The target is a bacterial DUF559 domain-containing protein.

Target sequence: MTKNKIIPYKPYLKELARELRKNSTIAKVLLWEQIKARRLGFQFHRQVPMDNYIVDFYCHELMLAIEVDGSTHDDEEAVQLDLKRQQKLGNYGVKFLRFEDVDIKNNVENVVKYIEEYIREIE

Starting binder: HSRLRREIRALRRRLRALFRRARRIMQLNAIVGAPNPELDAAGASTVQQIKRVIRELRRVERAAQ

A model of the two together, with the target as the first chain:
Amino acid sequence: MTKNKIIPYKPYLKELARELRKNSTIAKVLLWEQIKARRLGFQFHRQVPMDNYIVDFYCHELMLAIEVDGSTHDDEEAVQLDLKRQQKLGNYGVKFLRFEDVDIKNNVENVVKYIEEYIREIE
Amino acid sequence: HSRLRREIRALRRRLRALFRRARRIMQLNAIVGAPNPELDAAGASTVQQIKRVIRELRRVERAAQ
């Protein structure tokens, strides 16, 4: 009954998500290659609009978002806005895993193992 | 094609700036928390500019081959 909970989103985000898919970072490409096509047993999607936001990867069945953070954590305002984003989407029931792009570029296999263990805990 | 390469670099800088603007509009919408037609219109306009720049970038890149 809750497998396909629909979270509404601002209309322009659909087109923005499309453009973001055309311009993916190397870390996002590396991670996508590991999780696409139900490779972890669940269907993930890229650049998914939700509310006022776009999440990097999302599985509807698990209500699981996976975020790849860039190297810029030097803006306190951006950190506060990220916390509000995660809280807002958490109120819808969305769970978050966050990884830094360098960790993915250096060892995507470890990131995937972490994701697999997390999925086993929540499924 | 040094002129074309400079044009490609300029278009890529503009594209990065447009994506930053789009992210900021999403952030401002989150702060406001209520419907804001001006922010929505700015988001839509920014996306149209992104599409235009990507199309131009692809055209210039092909010309530089």
């Amino acid at each position: 009954m809750t497998k396909n909970k629909i979270i509404p989103y601002k209309p322009y985000l659909k087109e923005l998500a499309r453009e973001l898919r055309k311009n993916s970072t190397i870390a996002k490409v590396l991670l996508w290659e590991q999780i696409k096509a139900r490779r972890l047993g669940f269907q993930f999607h890229r650049q998914v609009p939700m509310d006022n936001y776009i999440v990097d990867f999302y599985c509807h069945e698990l209500m699981l978002a996976i975020e790849v953070d860039g190297s810029t954590h030097d803006d306190e305002e951006a950190v506060q806005l990220d916390l509000k984003r995660q809280q807002k989407l958490g109120n819808y029931g969305v769970k978050f895993l966050r990884f830094e792009d360098v960790d993915i570029k250096n060892n995507v296999e470890n990131v995937v193992k972490y994701i697999e263990e997390y999925i086993r805990e929540i499924e | 094609h040094s002129r074309l390469r400079r044009e490609i670099r300029a278009l890529r800088r503009r594209l990065r700036a447009l994506f930053r603007r789009a992210r900021r509009i999403m952030q401002l919408n989150a702060i406001v928390g209520a419907p804001n037609p001006e922010l929505d219109a700015a988001g839509a306009s920014t996306v149209q500019q992104i599409k235009r720049v990507i199309r131009e970038l692809r055209r210039v890149e092909r010309a530089a081959q």

Every structure and outcome here is a computed prediction, with no affinity measurement behind it.

What happens with aspartate in place of Asn29, in the binder's first helix? The predicted effect is neutral, so the starting design remains the working design. Asparagine rests against the target's Asn52; aspartate keeps that contact and adds a salt bridge to target Lys10 and a hydrogen bond to target Tyr12. The cost of stripping water from a charged group may cancel these gains.

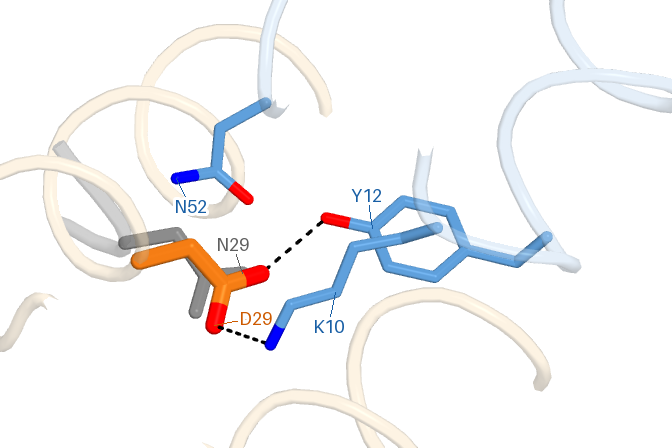
Aspartate in place of Asn29 beside target Lys10, Tyr12 and Asn52, with the old side chain gray, the new one orange and target residues blue. In every panel, a dashed line is a polar contact in that particular model; the text follows the consensus of the predictions, so the two can differ.

How does glycine in place of Ala34, in the binder's loop, fare? This candidate outperforms in silico and becomes the working design. Alanine has no consistent contact with the target, and glycine only grazes its Lys10, so contacts explain little. Glycine allows backbone angles that alanine disfavors, which may ease the turn between the helices.

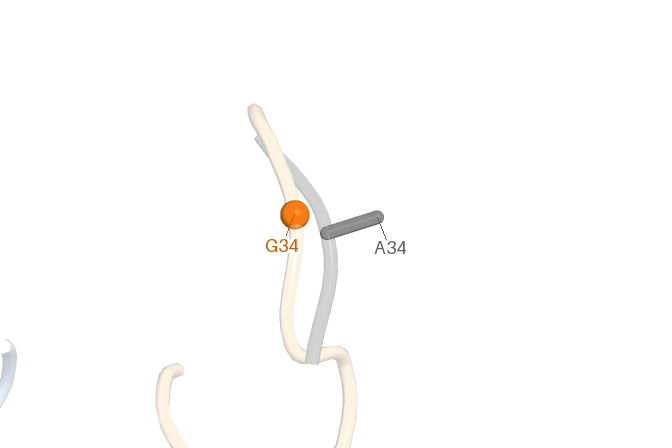
Glycine in place of Ala34, with no target residue near enough to draw.

What about isoleucine in place of Val47, in the binder's second helix? The modelled interaction gets weaker. Both side chains lie against target Glu15 and Leu16, but the surroundings shift. Despite some new contacts elsewhere, binder Asp40 loses its salt bridge to target Lys10, and binder Gln48 its hydrogen bond to Glu15. The extra carbon may be too much for a snug site.

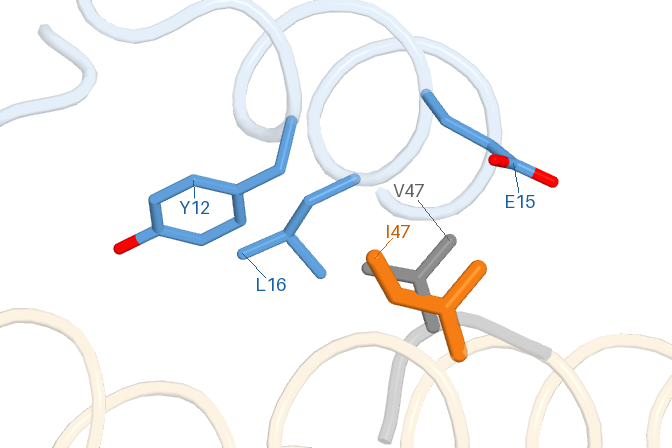
Isoleucine in place of Val47, with target Tyr12, Glu15 and Leu16.

And with tyrosine in place of Val47? The predicted effect is strongly negative. Where valine fits against target Glu15 and Leu16, tyrosine leaves the binder without a reliable placement, so there are no new contacts to read. Both results at this position suggest little room beyond valine.

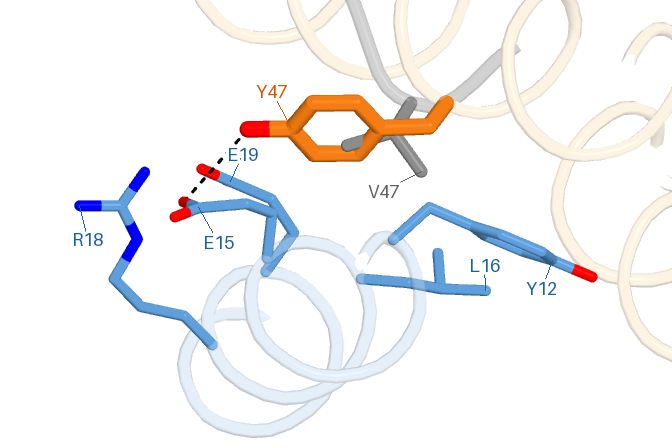
Tyrosine in place of Val47, with target Tyr12, Glu15, Leu16, Arg18 and Glu19.

What follows from asparagine in place of Asp40, in the binder's second helix? The candidate underperforms badly in silico. Aspartate forms a salt bridge with target Lys10, whereas the asparagine version yields no trustworthy complex. The two side chains are nearly the same size, so the negative charge is probably what matters.

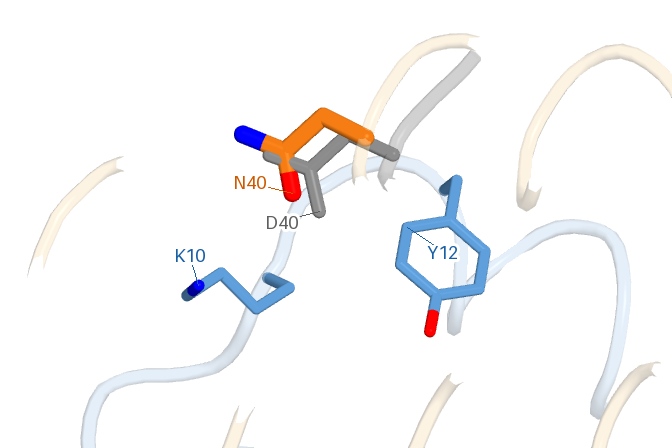
Asparagine in place of Asp40, with target Lys10 and Tyr12.

How does the binder respond to methionine in place of Gly43, in the same helix? The modelled interaction gets much weaker. Glycine just brushes target Tyr12, and with methionine the binding arrangement becomes uncertain. Having no side chain may be what lets the helix approach this ring.

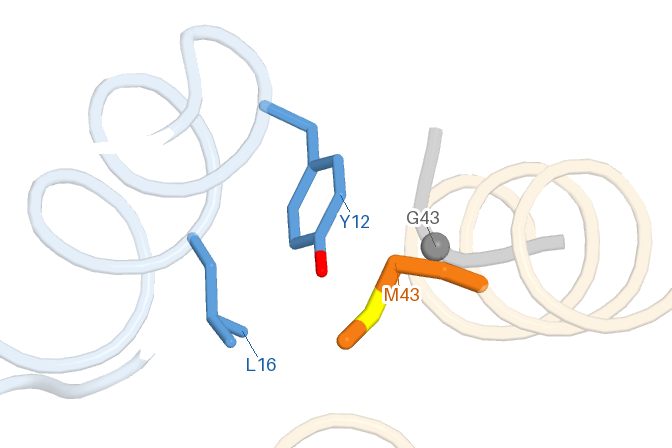
Methionine in place of Gly43, with target Tyr12 and Leu16.

What does valine in place of Ile50, further along that helix, do? Its predicted effect is negative. Either residue leans on target Glu19, though valine offers less surface. Binder Lys51 gains packing against target Glu15, while binder Gln48 loses its hydrogen bond there. The shorter side chain may fill the space less well.

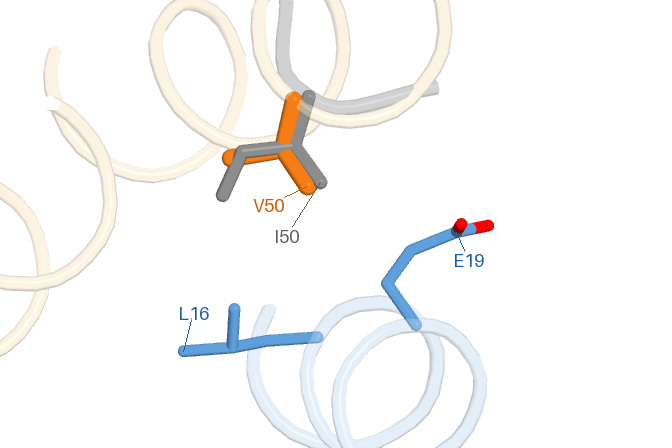
Valine in place of Ile50, with target Leu16 and Glu19.

Back in the binder's loop, what comes of glutamine in place of Asn36? It underperforms in silico. Both amides only skim target Lys10, and the hydrogen bond from binder Gln48 to target Glu15 disappears. The local contacts do not explain the result.

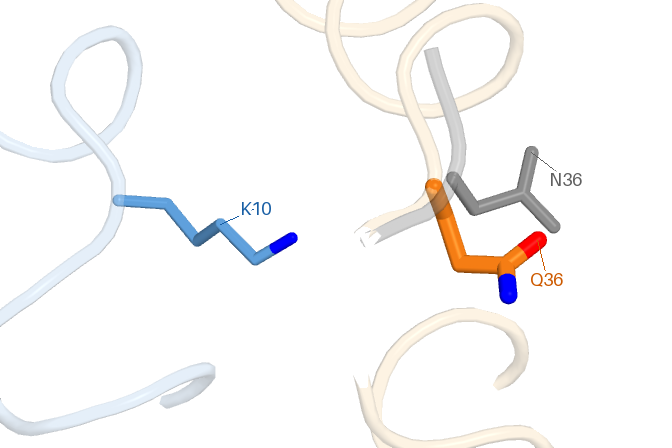
Glutamine in place of Asn36, with target Lys10.

What if the binder's second helix carries histidine in place of Lys51? The predicted effect is sharply negative. Lysine makes a salt bridge with target Glu15 and lies along target Glu19. Histidine hydrogen-bonds to Glu19, but the salt bridge is gone, as is the bond from binder Gln48 to Glu15. Shorter and mostly uncharged, histidine seems a poor partner for this acidic patch.

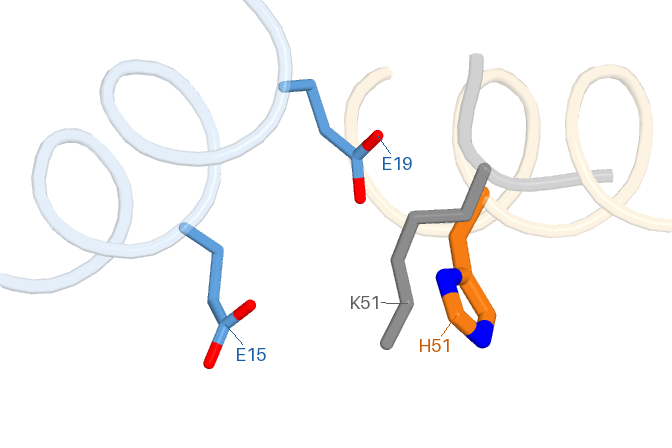
Histidine in place of Lys51, with target Glu15 and Glu19.

How about glutamate in place of Arg24, in the binder's first helix? The modelled interaction is essentially unchanged, and the mutation is not kept. Arginine forms a salt bridge with target Glu77, while glutamate finds no lasting partner. That bridge evidently contributes little, perhaps because water competes for it.

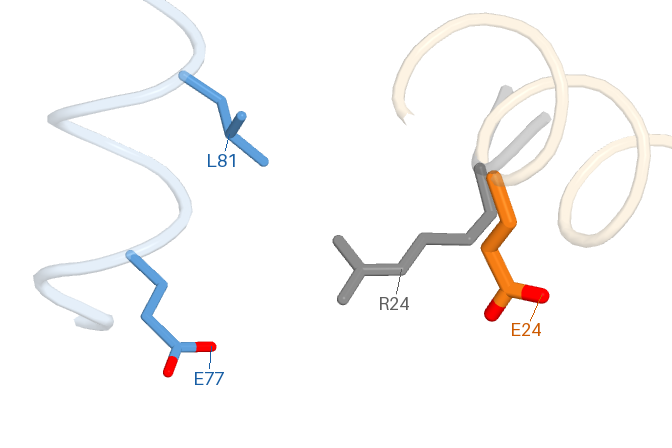
Glutamate in place of Arg24, with target Glu77 and Leu81.

What is the result of arginine in place of Pro35, in the binder's loop? The candidate performs about equally in silico, so proline stays. Proline's faint contact with target Lys10 goes, arginine makes no stable contact, and binder Asn29 leaves target Asn52. This position seems to carry little of the interface.

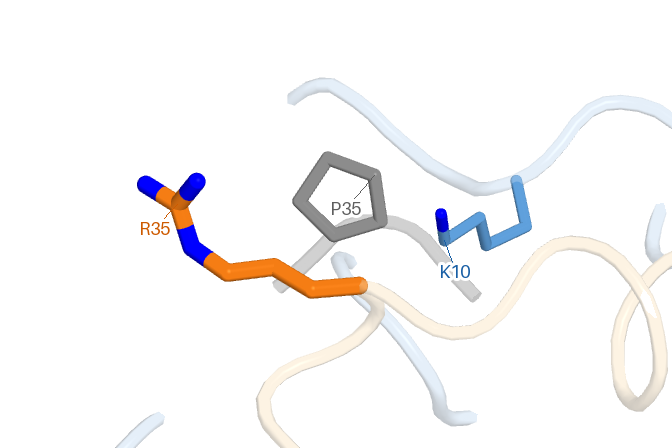
Arginine in place of Pro35, with target Lys10.

Returning to the binder's first helix, how does glutamine in place of Asn29 do? The modelled interaction weakens. The side chain trades target Asn52 for Lys10 and Tyr12, hydrogen-bonding to the latter, while binder Met26 loses its packing on target Tyr53. Aspartate reaches the same new partners without penalty, so glutamine's extra length may be what unsettles the fit.

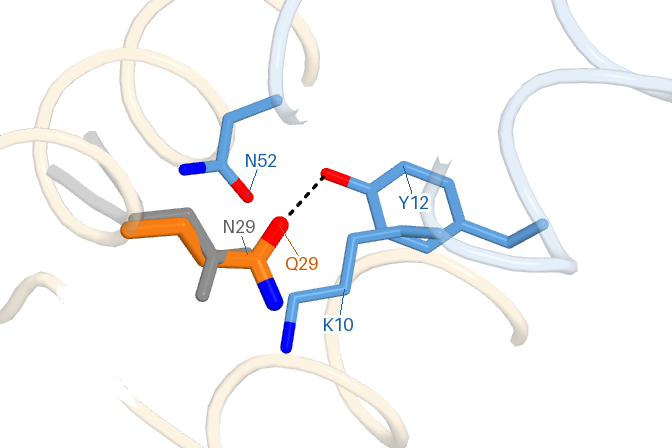
Glutamine in place of Asn29, with target Lys10, Tyr12 and Asn52.

What happens with lysine in place of Ala22, in the same helix? This candidate falls far behind in silico. Alanine sits against target Leu16; with lysine, no dependable complex emerges. A long, charged side chain probably finds neither room nor a partner on this nonpolar surface.

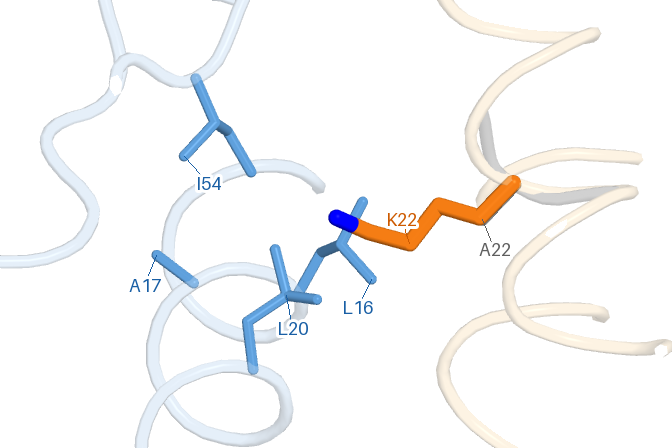
Lysine in place of Ala22, overlaid on the working design's pose, with target Leu16, Ala17, Leu20 and Ile54.

And glycine in place of Ala30, late in that helix? The predicted effect is positive, and the working design now carries both Gly30 and Gly34. Alanine presses on target Tyr53, whereas glycine lightly touches target Asn52, Tyr53 and Lys88. Removing the methyl group may let the helix settle more comfortably. Meanwhile binder Lys51 gains packing against target Glu15 and binder Gln48 loses its bond there, a swap also seen with Val50 that cannot alone explain the gain.

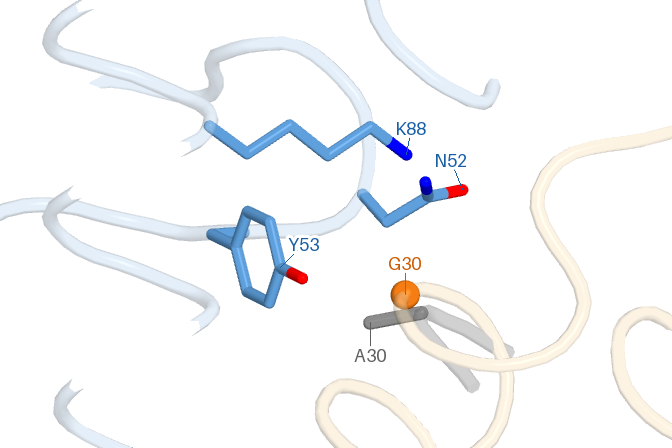
Glycine in place of Ala30, with target Asn52, Tyr53 and Lys88.

What does asparagine in place of Ile54, in the binder's second helix, bring? The modelled interaction gets stronger, and the mutation joins the working design. Isoleucine merely rests against target Glu19, while asparagine hydrogen-bonds to it. An amide likely suits that carboxylate better than a hydrocarbon does.

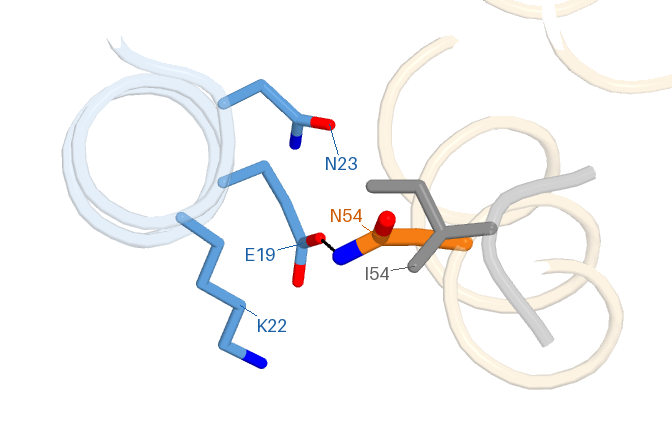
Asparagine in place of the binder's Ile54, with target Glu19, Lys22 and Asn23.

How does asparagine in place of Gly43, in the same helix, turn out? The predicted effect is heavily negative. Where glycine scarcely meets target Tyr12, asparagine packs against it and forms a hydrogen bond, and binder Asn29 bonds to it too. Yet binder Asp40 loses its packing on target Lys10. As with methionine, added bulk may hold the helix away, outweighing the new bonds.

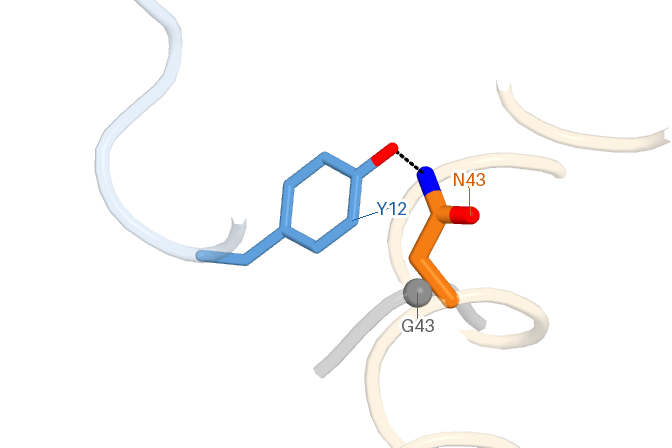
Asparagine in place of Gly43, with target Tyr12.

The best design overall combines Gly30, Gly34 and Asn54. It far outperforms the start in silico, and its interface is predicted with confidence.

Final binder: HSRLRREIRALRRRLRALFRRARRIMQLNGIVGGPNPELDAAGASTVQQIKRVNRELRRVERAAQ

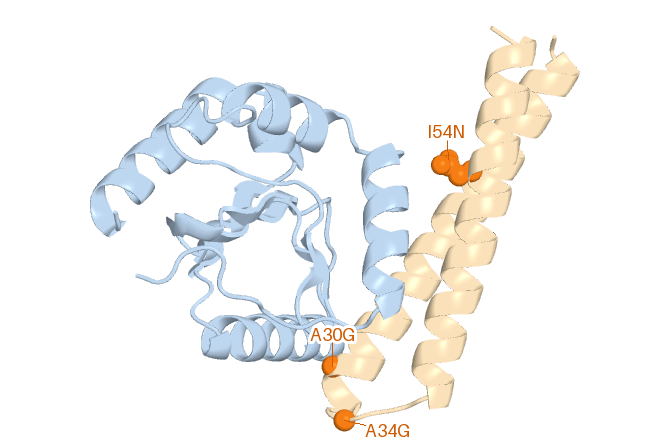
The final complex, with the target pale blue, the binder pale orange and the side chains that differ from the start as orange spheres.

What, then, does this target want? The predictions favor a nonpolar face over its Leu16, supplied by binder Phe19, Ala22, Met26 and Val47. Met26 also reaches target Leu13, Tyr53 and Ile54, while binder Gln27 and Ile31 cover target Leu81. Of these, only positions 22 and 47 are tested, and they favor the compact alanine and valine.

Around that core, the predictions favor matching polar groups: a negative charge at binder position 40 for target Lys10, lysine at 51 for target Glu15, and asparagine at 54 for target Glu19, against which isoleucine at 50 also packs. Binder Arg58 hydrogen-bonds to target Asn23 and the backbone of Lys22, though its contribution is untested. Glycine is preferred at binder positions 30, 34 and 43, while 24 and 35 tolerate the changes tried.

The predictions argue against enlarging binder residues 22, 29, 36, 43 or 47, shortening 50, or giving up the charges at 40 and 51. An added hydrogen bond appears to help only where the side chain making it also fits.